# A Nanobody Against Ribonuclease H

Ribonuclease H is an enzyme that cleaves the RNA strand of RNA–DNA hybrids. The site studied here was a stretch of helix and the loop that follows it, where basic side chains lie among hydrophobic and aromatic ones.

Target sequence: MKLILHTDGAARGNPGPAGIGIVIQDEAGTTLAELGEYIGETTNNVAEYRALLRALQEARRLGADSVGIRADSELLVRQVNGQYRVRHPNLVPLHAAVMAELKDFTSFSIAHVPRKENARADALANWALDQTKLAPGKLS

Starting binder, a 115-residue nanobody: QVQLQESGGGLVQAGGSLRLSCAASGSISSIWAMTWYRQAPGKQREWVATMYSNGEKEYASSVEGRFTLSRDNAKNTVYLQMNSLKPEDTAVYYCNLEDPSGDYWGQGTQVTVSS

Residues are numbered sequentially along each chain, without an antibody numbering scheme. Every structure and effect described was computed, and none was measured. Each mutant was compared with its parent, the best design up to that point.

## The helix and the neighboring tyrosine

Ser53Ala and Asp103Asn were introduced together. The binder's Ser53, in CDR2, had hydrogen-bonded to the target's Arg78 and Tyr84, while Asp103, in CDR3, had formed a salt bridge with the target's Arg85. With both mutations, the binder was predicted to grip less well, and no reliable complex emerged. Losing either the hydroxyl or the charge could have been responsible.

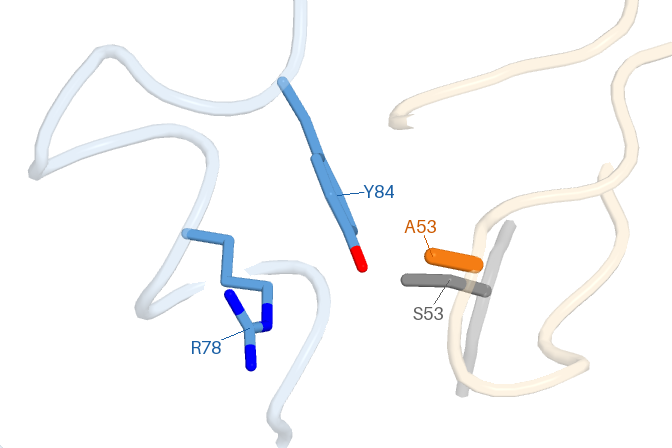
Ser53Ala near Arg78 and Tyr84, with the old side chain in gray, the new one in orange and target residues in blue. Each close-up shows one of several predicted models, with close polar atoms joined by dashes; a bond that most other predictions lack is treated as absent in the text.

Tyr52Phe removed the hydroxyl from a CDR2 ring that lay against the target's Leu75 and Tyr84. When it was applied, predicted binding fell sharply. The mutant could not be placed with confidence. The hydroxyl apparently mattered, although the parent's contacts did not show why.

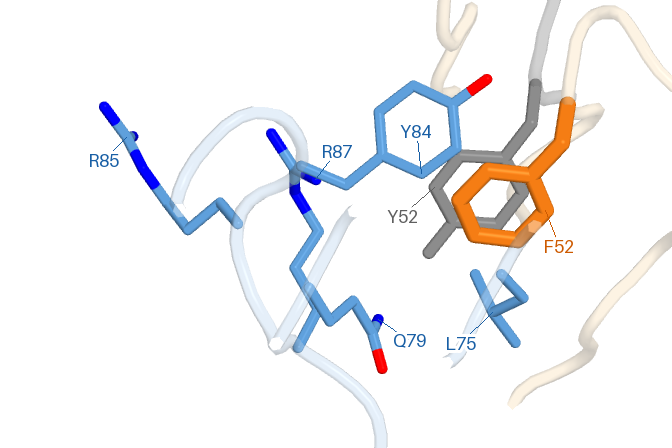
Tyr52Phe beside the target's Leu75, Gln79 and Tyr84.

Trp32Arg replaced a CDR1 residue that only grazed the target's Tyr84. With it in place, the modelled complex engaged the target far better, and this mutant became the parent. Arg32 itself merely brushed Gln83 and Tyr84. However, the binder's Asn54 gained packing and hydrogen bonds with Tyr84, while Ile31 lost its packing on Gln83 and Tyr84, and Ser53 its bond to Arg78. The benefit may have been indirect, through a resettling of the binder's loops.

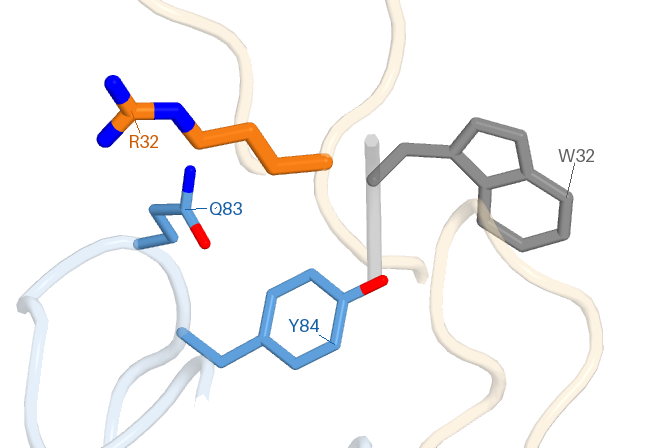
Trp32Arg beside the target's Gln83 and Tyr84.

Tyr52His put a smaller, more polar ring where tyrosine had packed on the target's Leu75 and Tyr84. With this mutation, the binder was expected to hold far more weakly, and its position became uncertain. Histidine probably could not supply tyrosine's combination of surface and reach.

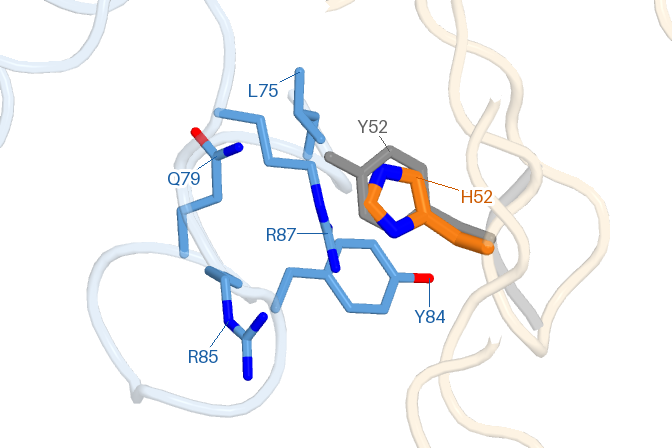
Tyr52His beside the target's Leu75, Gln79 and Tyr84.

Glu56Phe changed a CDR2 glutamate that packed on the target's Leu75 and hydrogen-bonded to its backbone, close to the like charge of Glu74. Once it was applied, computed binding went down. Phe56 packed on Glu74 and Leu75, and the binder's Glu58 shifted from Leu75 to His88. Relief from charge repulsion seemingly did not repay the loss of a polar contact.

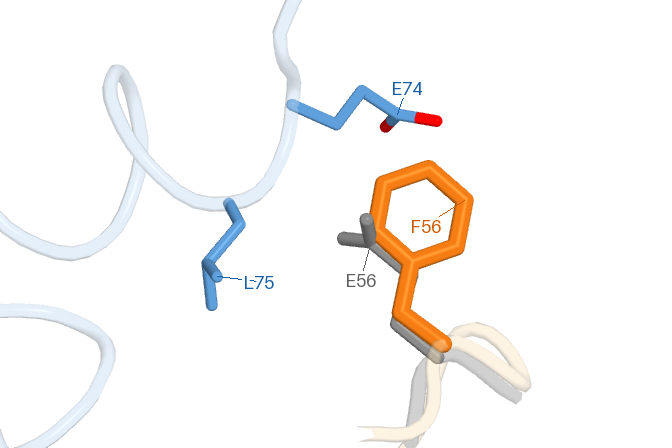
Glu56Phe beside the target's Glu74 and Leu75.

## The basic loop and its flanks

Thr50Ile was paired with Glu98Thr. Thr50, in CDR2, had scarcely reached the target's Arg87, whereas Glu98, in CDR3, had packed on Arg85 and formed salt bridges with both arginines. With the pair in place, predicted engagement was far poorer than the parent's, and no dependable pose was found. Threonine may have been too short to reach the arginines, though the isoleucine could also have interfered.

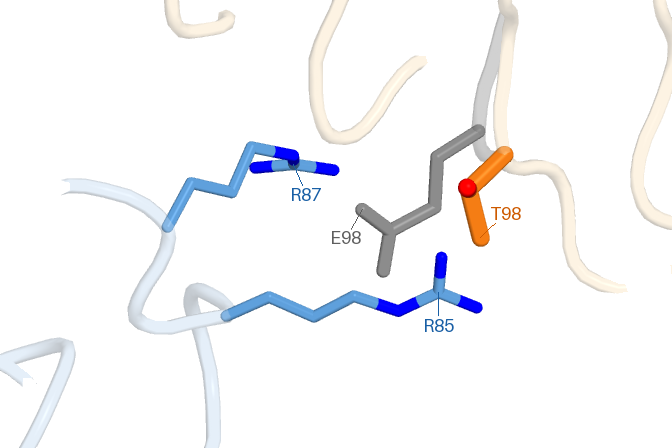
Glu98Thr superimposed on the parent's pose, with the target's Arg85 and Arg87.

Ala33Glu, Glu58Asp and Glu98Asp came next. Ala33, in CDR1, had lightly touched the target's Arg87, Glu58 had rested on Leu75, and Glu98 had bridged Arg85 and Arg87. With all three, the binder's modelled grip was much weaker, and the complex was poorly defined. Both aspartates kept their charge, so shorter reach or crowding at position 33 may have been the cause.

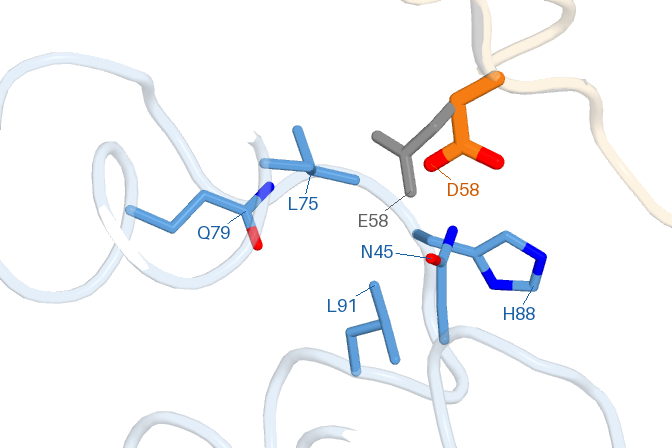
Glu58Asp superimposed on the parent's pose, with the target's Leu75, Gln79 and His88.

Tyr52Thr exchanged the ring lying on the target's Leu75 and Tyr84 for a small hydroxyl-bearing side chain. On this change, expected binding dropped steeply, leaving no credible arrangement of the two proteins. A hydroxyl without the ring to position it was apparently insufficient.

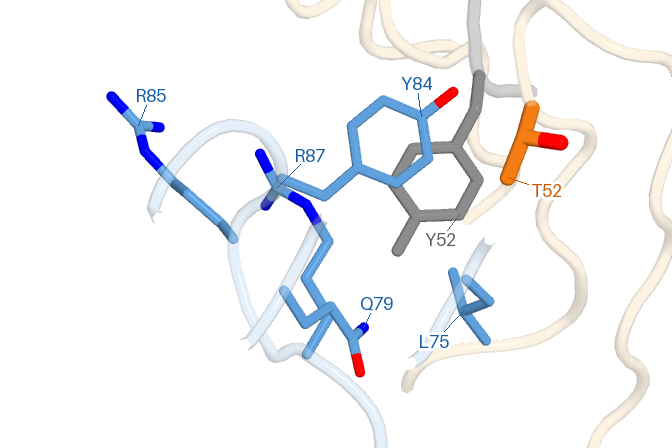
Tyr52Thr beside the target's Leu75, Gln79 and Tyr84.

Thr35Asp accompanied Asn54Met. Thr35, in CDR1, had only skimmed the target's Arg87, and Asn54, in CDR2, had packed on and hydrogen-bonded to Tyr84. With these in place, the target was predicted to be better engaged, and both were carried forward. Asp35 formed salt bridges with Arg85 and Arg87, while Met54 packed on Arg78 and kept a backbone hydrogen bond to Tyr84. The binder's Thr50 gained a hydrogen bond to Arg87, Tyr52 gained packing there, and Glu56 traded its Leu75 contacts for a hydrogen bond to Tyr84. An acid suits paired arginines, and methionine can lie along an arginine's hydrocarbon stem, so either mutation may have helped.

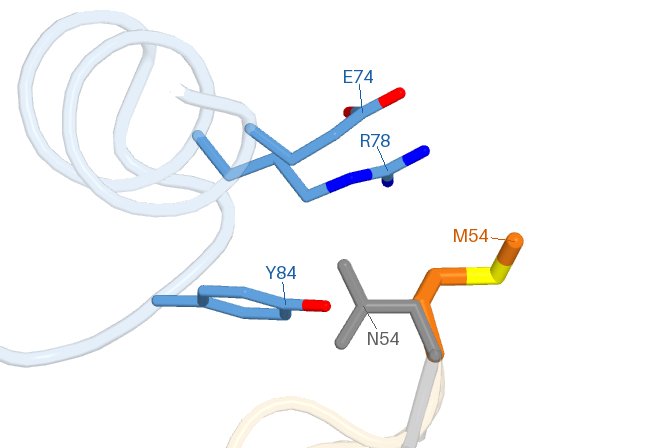
Asn54Met beside the target's Glu74, Arg78 and Tyr84.

Ser53Gly, Glu58Lys and Asp103Glu altered a serine in slight contact with the target's Tyr84, a glutamate packed on Leu75 and an aspartate paired with Arg85. With this set, the binder was computed to grip far worse, and its placement was unresolved. A lysine near the basic loop, a more flexible CDR2 or a displaced carboxylate could each have contributed.

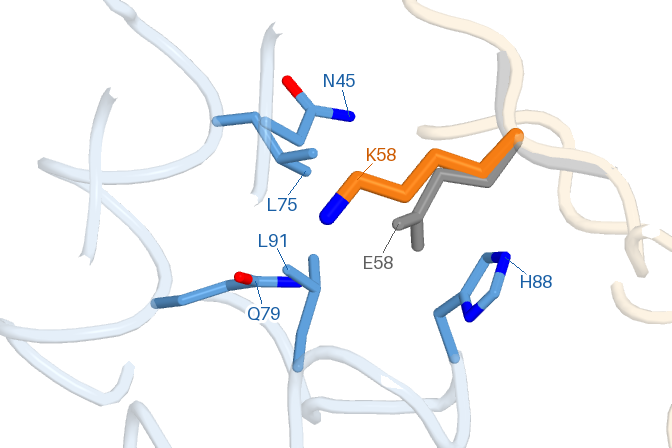
Glu58Lys superimposed on the parent's pose, with the target's Leu75, Gln79 and His88.

## The turn between helix and loop

Arg32Lys was combined with Tyr52Phe. Arg32 had brushed the target's Gly82, Gln83 and Tyr84, and Tyr52 had packed on Leu75, Tyr84 and Arg87. When both were applied, predicted binding declined greatly. Lys32 no longer reached Gly82, and Phe52 kept Leu75 and Tyr84 but lost Arg87. These small differences did not readily explain so large an effect.

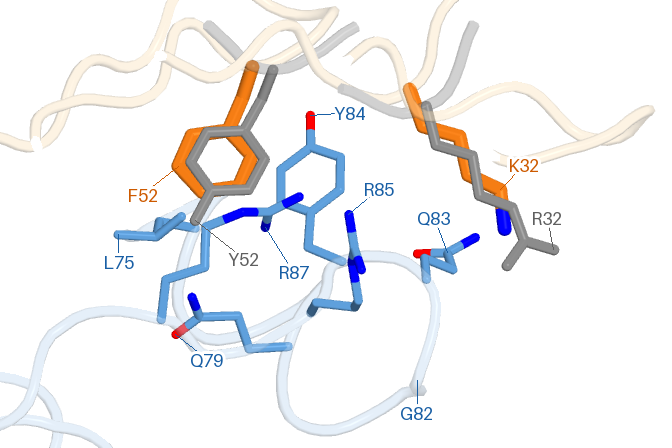
Tyr52Phe and Arg32Lys with the target's Leu75, Gly82, Gln83, Tyr84 and Arg87.

Arg32Trp and Met54Asn restored two starting residues, replacing the arginine that skirted the target's Gly82 to Tyr84 and the methionine that contacted Arg78 and Tyr84. With these reversions, modelled engagement was far below the parent's. Trp32 grazed only Tyr84, and Asn54 hydrogen-bonded to Glu74. The binder's Thr50 and Tyr52 lost Arg87, although Tyr37 gained a hydrogen bond to it. Asp35 was still present, so it evidently could not sustain the earlier gains alone.

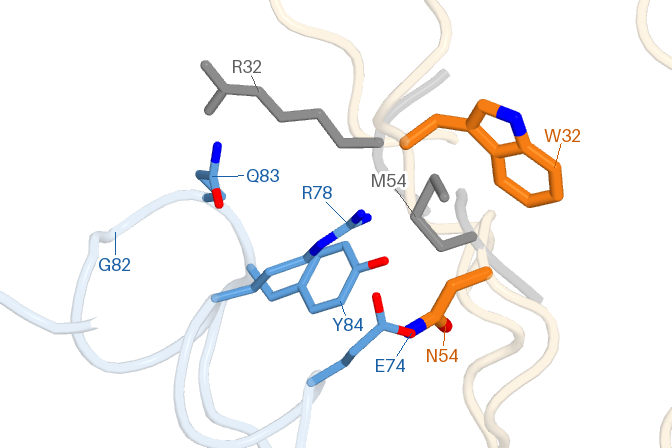
Met54Asn and Arg32Trp with the target's Glu74, Arg78, Gln83 and Tyr84.

Tyr52Phe was then made alone in the same parent, where the tyrosine touched the target's Leu75, Tyr84 and Arg87. With it, the binder was predicted to grip worse. The ring kept Leu75 and Tyr84 but lost Arg87, again suggesting a role for the hydroxyl. The loss was milder than when Arg32Lys was included, implying that lysine was an imperfect substitute for arginine.

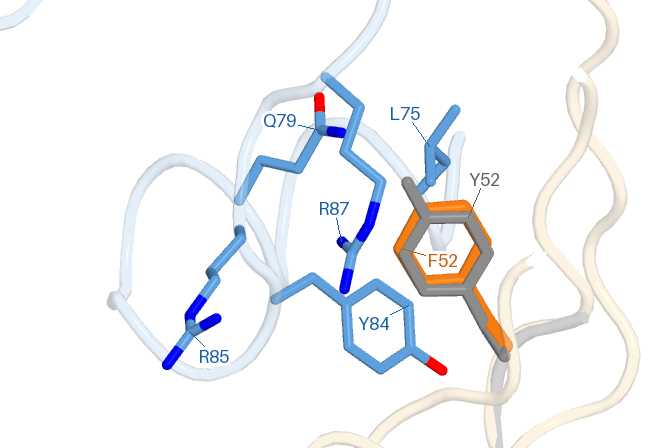
Tyr52Phe beside the target's Leu75, Tyr84 and Arg87.

## The arginines and the edge of the site

Ala33Leu, Ser53Gly and Asp103Lys replaced two residues that marginally touched the target's Arg87 and Tyr84, respectively, and the aspartate paired with Arg85. When they were applied, computed binding fell a long way, and no trustworthy pose remained. Lysine facing arginine would be repulsive, but its effect was not separated from the other two mutations.

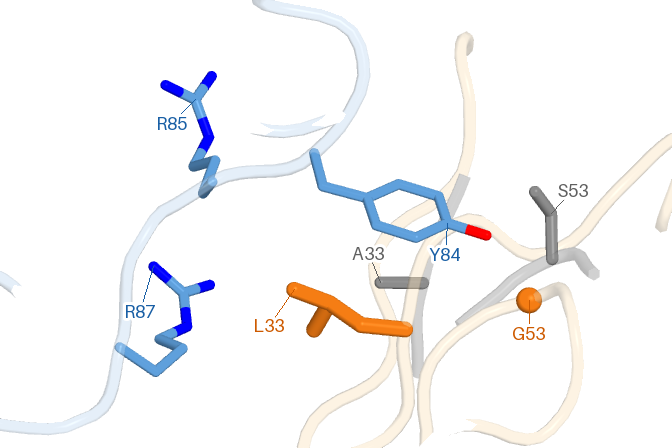
Ala33Leu and Ser53Gly with the target's Tyr84, Arg85 and Arg87.

Ser53Glu, Tyr59Leu and Glu98Gln were made together. Ser53 had hardly met the target's Tyr84, Tyr59 in CDR2 had hydrogen-bonded to His88 through its backbone, and Glu98 had bridged Arg85 and Arg87. With all three in place, predicted engagement surpassed the parent's, and this mutant became the new parent. Glu53 formed a salt bridge with Arg78, and Leu59 kept the backbone bond. Gln98 gave up the salt bridges but still packed on Arg85 and hydrogen-bonded to its backbone. Elsewhere in the binder, Arg32 packed on Gln83, Glu56 regained Leu75, and Tyr37 bonded to Arg87 as Thr50 and Tyr52 released it. The new salt bridge may have helped, while Asp35 and Asp103 perhaps made a charge at position 98 dispensable.

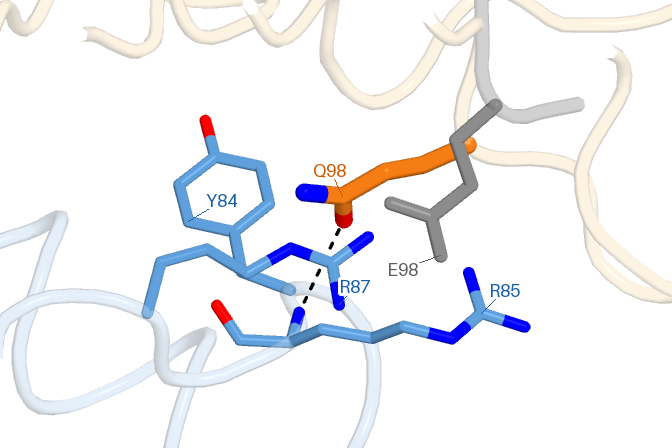
Glu98Gln beside the target's Tyr84, Arg85 and Arg87.

Tyr52Val was joined by Asp103His. Tyr52 now hydrogen-bonded to the target's Gln79 as well as packing on Leu75 and Tyr84, and Asp103 bridged both Arg85 and Arg87. With these mutations, the binder was expected to grip much worse, and it had no well-defined position. Valine lacks the ring and hydroxyl, and histidine the negative charge, so either could have been at fault.

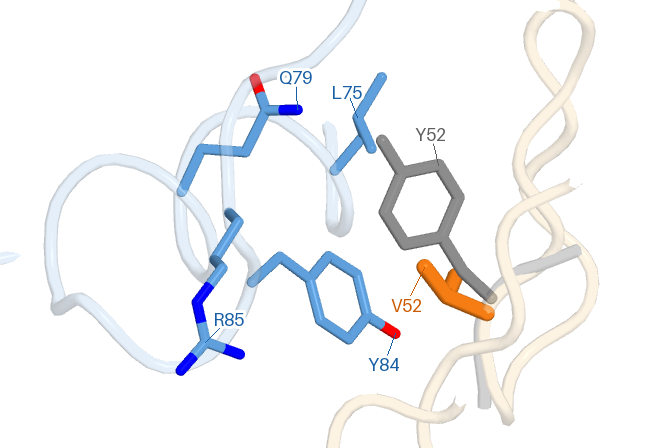
Tyr52Val superimposed on the parent's pose, with the target's Leu75, Gln79, Tyr84 and Arg85.

Leu59Trp enlarged a residue whose backbone hydrogen-bonded to the target's His88. When it was applied, predicted binding stayed about level, and the parent was retained. The bond persisted, and the binder's Asp103 gained packing on Arg85. A main-chain contact probably explains why this position tolerated such different side chains.

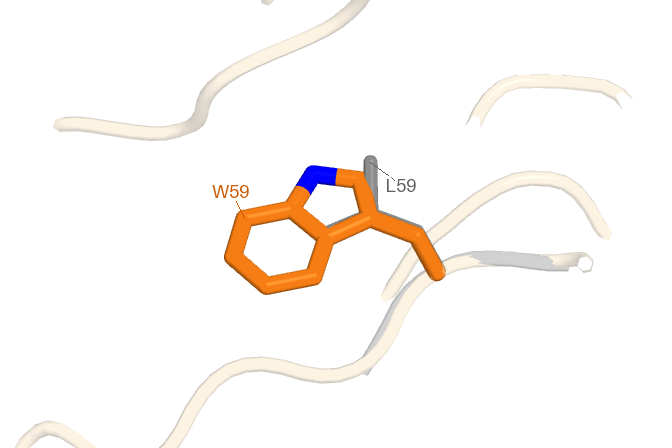
Leu59Trp, with no target residue near enough to be drawn.

## What the site asks of a binder

The best design carried Trp32Arg, Thr35Asp, Ser53Glu, Asn54Met, Tyr59Leu and Glu98Gln. It had a confidently modelled interface and was predicted to bind far better than the starting nanobody.

Best design: QVQLQESGGGLVQAGGSLRLSCAASGSISSIRAMDWYRQAPGKQREWVATMYEMGEKELASSVEGRFTLSRDNAKNTVYLQMNSLKPEDTAVYYCNLQDPSGDYWGQGTQVTVSS

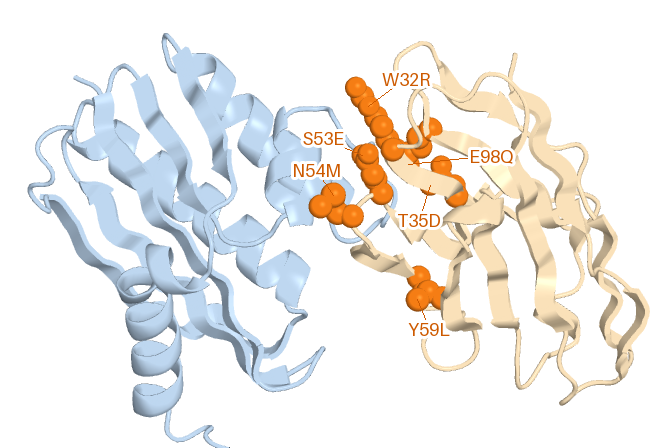
The whole final complex, with the target in pale blue, the binder in pale orange and side chains that differ from the start as orange spheres.

The predictions favored tyrosine at binder position 52, its ring against the target's Leu75 and Tyr84 and its hydroxyl available to Gln79. They favored arginine at 32, the only mutation to yield a gain on its own. The other preferences came from combinations: aspartates at 35 and 103 facing the target's Arg85 and Arg87, glutamate at 53 and methionine at 54 against Arg78, and a long polar side chain, charged or neutral, at 98. The binder's Glu56 and Glu58 covered Leu75, and its framework Tyr37 and Trp47 met the basic loop, though these two were never varied. Position 59 was permissive.

The predictions argued against replacing the binder's Tyr52 or putting phenylalanine at 56. Less certainly, because other mutations came with them, they disfavored lysine at 32, 58 or 103, larger residues at 33, alanine or glycine at 53, and shorter side chains at 98.